# A nanobody against a clostridial stress-response A/B barrel protein

The target was a stress-response A/B barrel domain-containing protein from Clostridia.

Target sequence: MTHHIIVKFLDTVSNKEELISQIDVLFSHATEIPGIQHVQTFSSCIDRANRYDLMIKMVFEPEILNVWDSSELHKKWKDDFGKYLAAKTIFDC

Starting nanobody, numbered sequentially along the chain: QVQLQESGGGLVQAGGSLRLSCAASGRTFSIYAMGWFRQAPGTEREFVAAINRQNGRTYYADSVKGRFTISIDKAKNTVYLQMNSLKPEDTAVYYCAANVEGNGILGYDYWGQGTQVTVSS

Nothing was measured, and every structure and effect on binding described here is a model's prediction.

## The CDR loops and the target's helices

The first candidate, L106→Y in CDR3, was flagged as probably making no difference to affinity. The leucine had rested against target E18, whereas the tyrosine lay against Q22, L26, D80 and F81. Binder N99, G107 and Y108 lost their hydrogen bonds to target Q22, perhaps offsetting the extra packing. The parent sequence stayed unchanged.

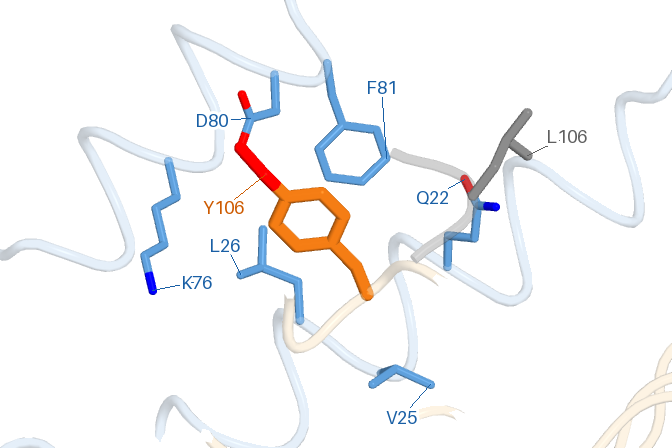
L106→Y near target Q22, L26, D80 and F81, with the old binder laid onto the new pose, the old side chain gray, the new one orange and target residues blue. These views use one predicted model apiece and draw its polar contacts as dashes; the text counts only contacts that most of the models share.

Carrying Y59→I in CDR2, the nanobody was predicted to bind far more weakly than the parent sequence. The tyrosine had lain along target helix residues E17, I20, S21 and D24, hydrogen-bonding to D24. Isoleucine offers neither a flat ring nor a hydroxyl, which may be why no reliable complex emerged.

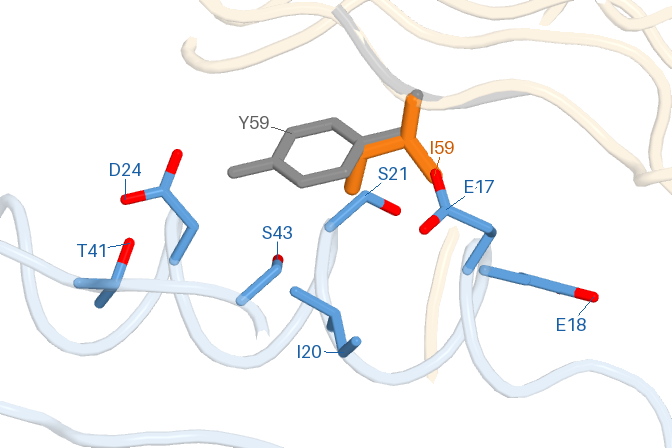
Y59→I laid onto the earlier pose, near target E17, I20, S21 and D24.

In terms of predicted binding, A50→Q with I105→M was a step backward. Binder A50 in CDR2 had grazed target S21, while I105 in CDR3 had nestled against D80, F81, K83 and Y84. The candidate could not be placed with confidence. Glutamine may have crowded the helix, but the pairing left the cause open.

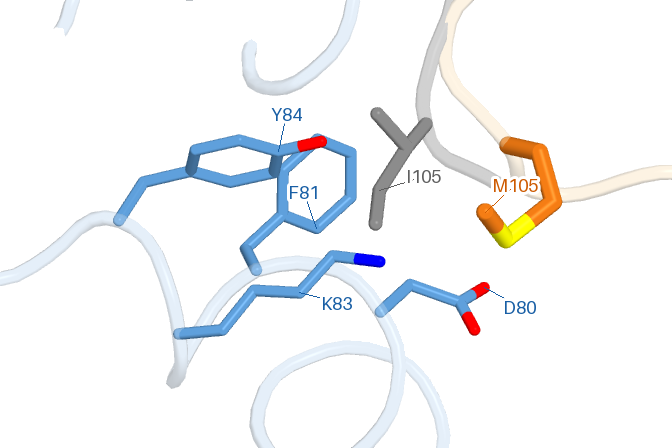
I105→M beside target D80, F81, K83 and Y84.

Y32→I with A50→G registered as neutral for modelled affinity and was not kept. In CDR1, the tyrosine had leaned on target H29, but isoleucine only brushed S28 and H29, and the glycine made no lasting contact. The pose shifted, bringing binder A33 and N99 onto target V25 and moving N99's hydrogen bond from Q22 to H29. Framework F37 and F47 meanwhile left target E18 and E17, respectively, so gains and losses may have cancelled.

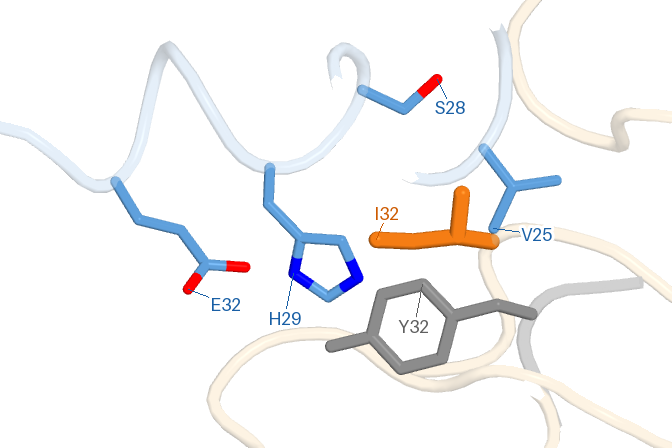
Y32→I near target V25, S28 and H29.

## CDR2 and CDR3 along the helical face

With Y59→N and I105→A, the candidate was probably a much weaker binder than the parent sequence. Both mutations shortened side chains that had packed on the target, one around I20 and D24, the other around F81, and no dependable pose remained. Asparagine can hydrogen-bond but likely could not cover the same surface as the ring.

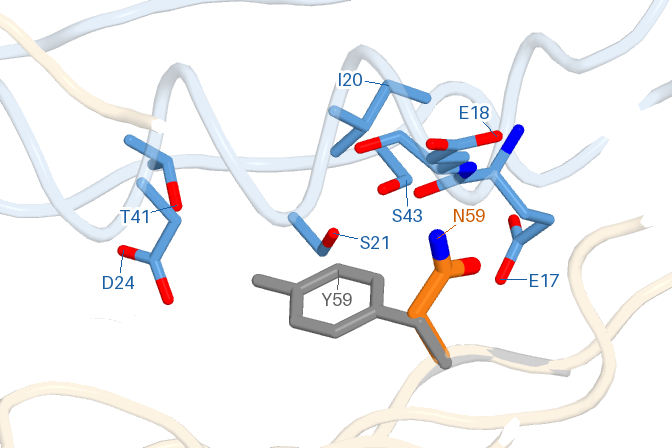
Y59→N laid onto the earlier pose, near target I20, S21 and D24.

For computed binding, Y59→P with G104→R was a large setback. Proline removed the ring and its bond to target D24, and can also distort a strand. Arginine added bulk where the CDR3 glycine had skimmed target Q22, D80 and F81. Either could explain why the complex became uncertain.

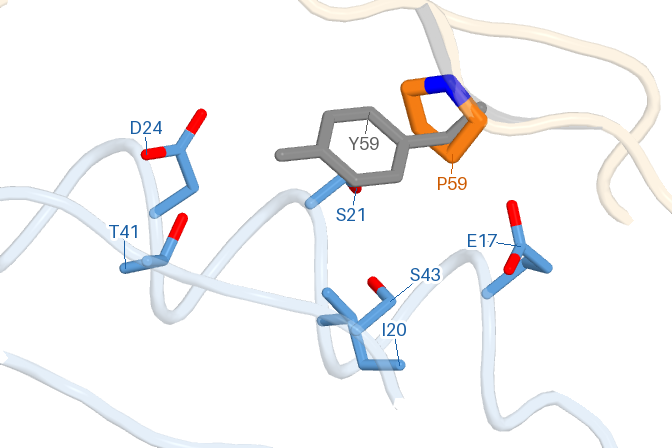
Y59→P laid onto the earlier pose, near target E17, I20, S21 and D24.

Y59→E was flagged for a probable large loss of affinity. It put a carboxylate where the ring had lain by acidic target E17 and D24, and no convincing pose was found. Repulsion may have contributed, but uncharged isoleucine had also fared badly, pointing to loss of the tyrosine itself.

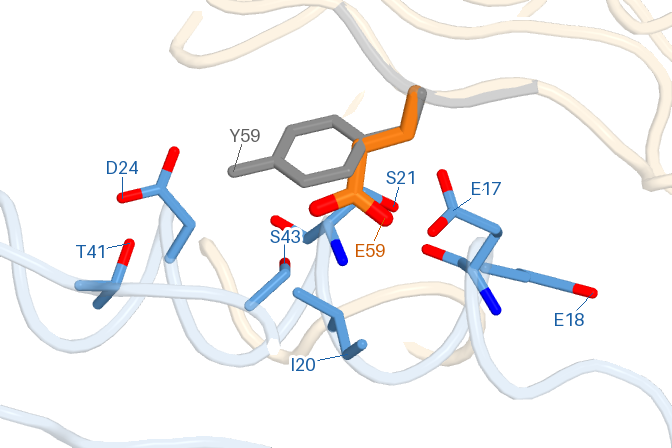
Y59→E laid onto the earlier pose, near target E17, S21 and D24.

Bearing A50→Y and L106→N, the nanobody was expected to bind much less well than the parent sequence. A large ring replaced the alanine beside target S21, and a polar amide replaced the leucine on E18. With no trustworthy pose to inspect, crowding at binder position 50 was only a suspicion, though it fitted the earlier candidates containing glutamine and glycine.

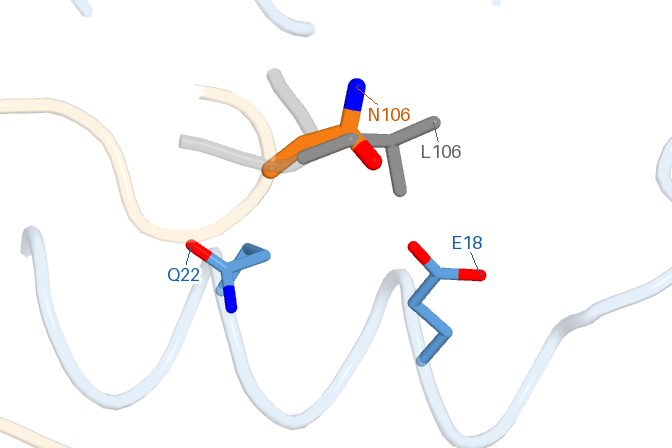
L106→N laid onto the earlier pose, near target E18 and Q22.

As far as predicted binding went, I105→L was neither a gain nor a loss. Of the isoleucine's partners, target D80, F81, K83 and Y84, leucine retained only Y84. Binder Y59 also slipped off target E17, and G107 lost its backbone bond to Q22. The parent sequence stood, but its packing at position 105 appeared dispensable.

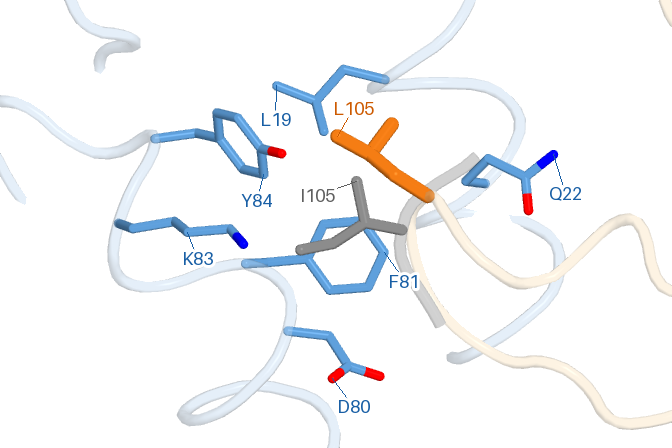
I105→L near target D80, F81, K83 and Y84.

R57→E with Y59→V signalled a steep fall in modelled affinity. The CDR2 arginine had hydrogen-bonded to T41 on a target strand. This candidate reversed that charge near an acidic surface, also removed the tyrosine from target D24, and had no credible pose. The earlier results suggested that losing the tyrosine could have been enough.

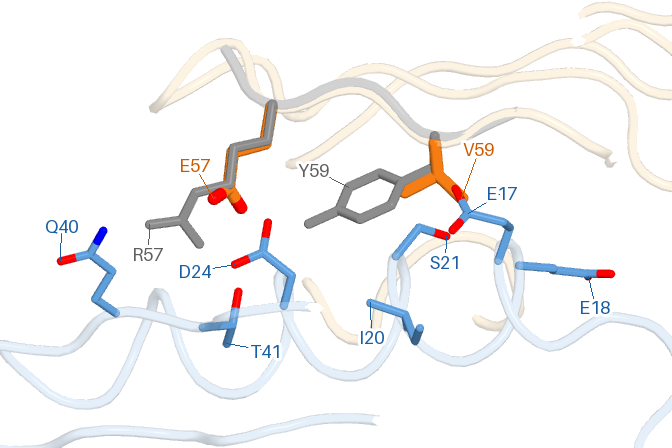
Y59→V and R57→E laid onto the earlier pose, near target I20, D24 and T41.

## Around target F81 and H29

Carrying I105→H, the candidate was probably a stronger binder, and it became the parent sequence. Yet the histidine made no persistent contact where isoleucine had packed on target D80, F81, K83 and Y84, and binder G107 and Y108 lost their hydrogen bonds to target Q22. The contacts did not explain the gain.

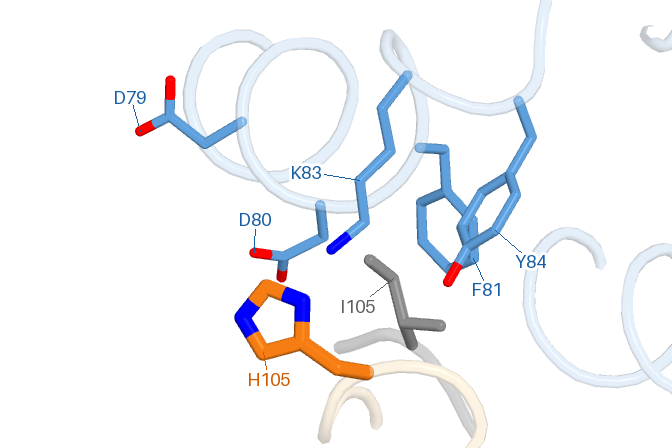
I105→H near target D80, F81, K83 and Y84.

In terms of computed binding, Y32→D improved on that parent sequence and was carried forward. The tyrosine had by then been resting on target V25 and H29. Aspartate preserved that packing and added a hydrogen bond to H29. A carboxylate is a good acceptor for an imidazole NH, which plausibly explained why it helped when the isoleucine-containing candidate had not.

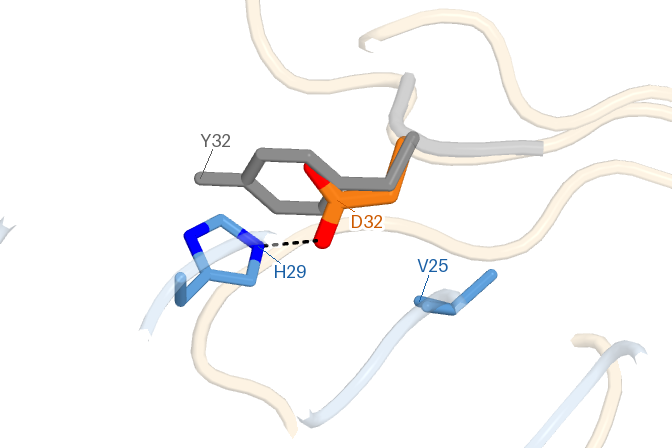
Y32→D beside target V25 and H29.

E101→L with L106→D, both in CDR3, raised a flag for a likely severe drop in affinity. Binder E101 had sat on target H29, close to the like charge of target E32, and leucine instead packed on L26 and H29. Binder L106, which had come to rest on target F81, gave way to an aspartate with no stable contact. An acid near target D80 may have been unwelcome, but neither mutation was tested alone.

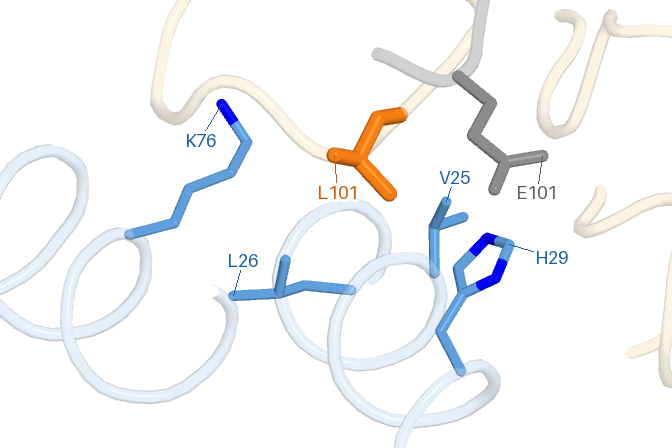
E101→L near target V25, L26 and H29, with the old binder laid onto the new pose.

With Q54→L and L106→S, the nanobody was predicted to bind more tightly, and both entered the parent sequence. In CDR2, the glutamine had scarcely reached target S28, whereas leucine packed on S28 and H29. Serine touched target D80 as well as F81, so position 106 seemed not to need a large hydrophobe. Binder N52 and N55 gained hydrogen bonds to target S28, and R57 a salt bridge to D24. The credit could not be divided between the mutations.

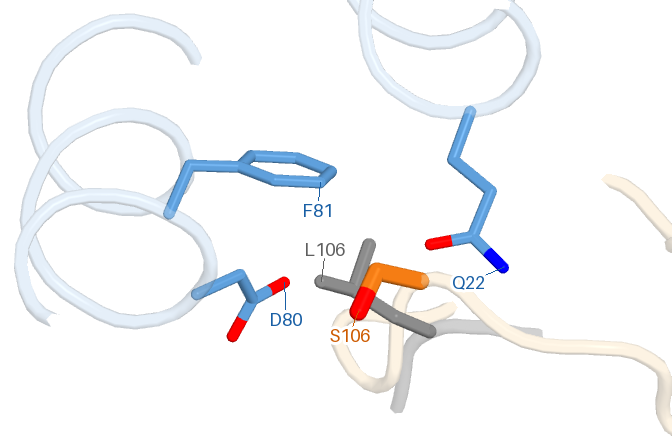
L106→S near target Q22, D80 and F81.

## From target V25 to the strand at T41

For modelled binding, A33→Q in CDR1 was a long step backward from the parent sequence. The alanine had just touched target V25, and with glutamine the pose could no longer be established. There was probably too little room against the helix for a longer, polar side chain.

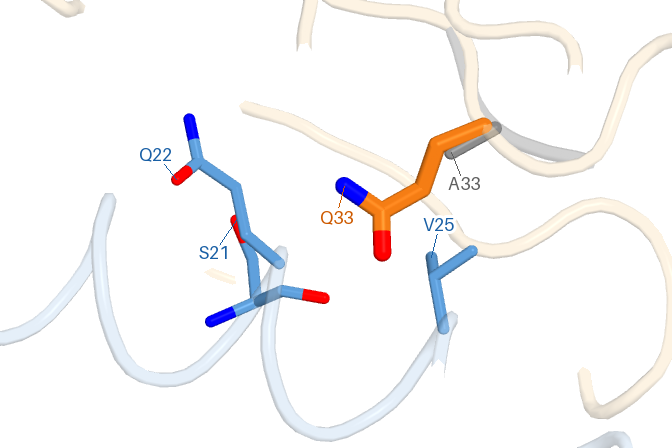
A33→Q laid onto the earlier pose, near target S21, Q22 and V25.

R57→K with E101→H was flagged as a probable affinity gain, and both were kept. Lysine gave up the arginine's salt bridge to target D24 but hydrogen-bonded to both the side chain and backbone of T41. Histidine stayed packed on target H29, added a hydrogen bond to it, and removed the negative charge near target E32. Either mutation could have supplied the benefit.

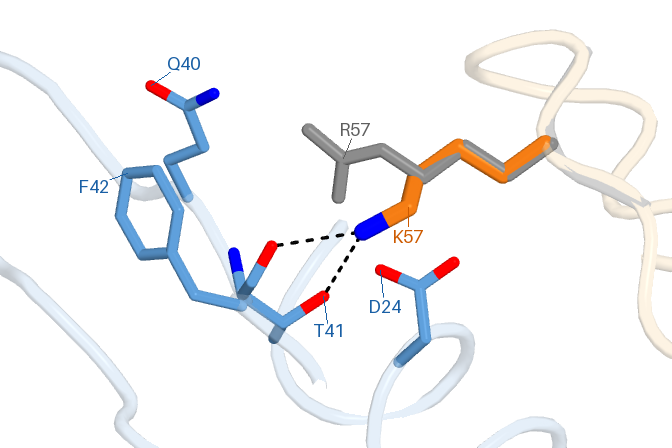
R57→K near target D24, T41 and F42.

## The whole interface

That candidate was the best overall, combining Y32→D, Q54→L, R57→K, E101→H, I105→H and L106→S. Its interface was confidently modelled, and it was predicted to bind far better than the starting nanobody.

Final sequence: QVQLQESGGGLVQAGGSLRLSCAASGRTFSIDAMGWFRQAPGTEREFVAAINRLNGKTYYADSVKGRFTISIDKAKNTVYLQMNSLKPEDTAVYYCAANVHGNGHSGYDYWGQGTQVTVSS

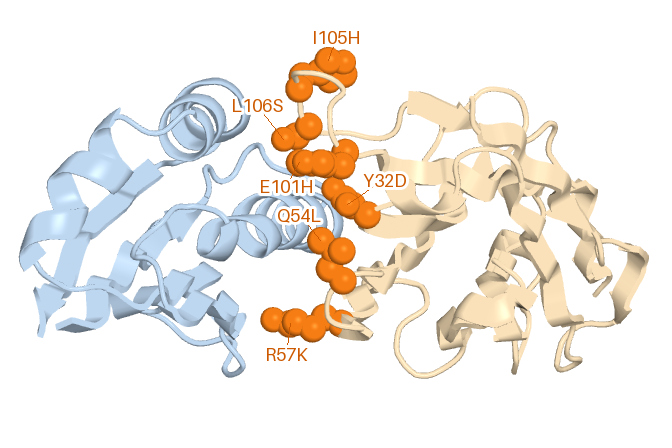
The final complex, with the target pale blue, the binder pale orange and side chains that differ from the start as orange spheres.

The predictions favored a binder lying along the target helix from E17 to H29, with Y59 packing on I20, S21 and D24 and hydrogen-bonding to D24. Every candidate lacking that tyrosine fared far worse. Binder N52 and N55 added hydrogen bonds to target D24, while framework F37, F47, Y60 and K65 held the E17 and E18 end through packing, a backbone hydrogen bond and a salt bridge.

Around target H29, the models favored hydrogen-bonding partners at binder positions 32 and 101, with leucine packing alongside at 54. The best design also offered target T41 a donor in K57, and used the small, uncharged S106 to hydrogen-bond to target D80 and touch F81. Of these choices, only D32 was tested alone. Histidine was preferred at binder position 105 for unclear reasons, and hydrogen bonds to target Q22 appeared expendable.

The predictions argued against replacing binder Y59 or putting a longer side chain at 33. More tentatively, since the evidence came from paired mutations, they disfavored bulk at binder position 50 and acidic residues at 57 and 106.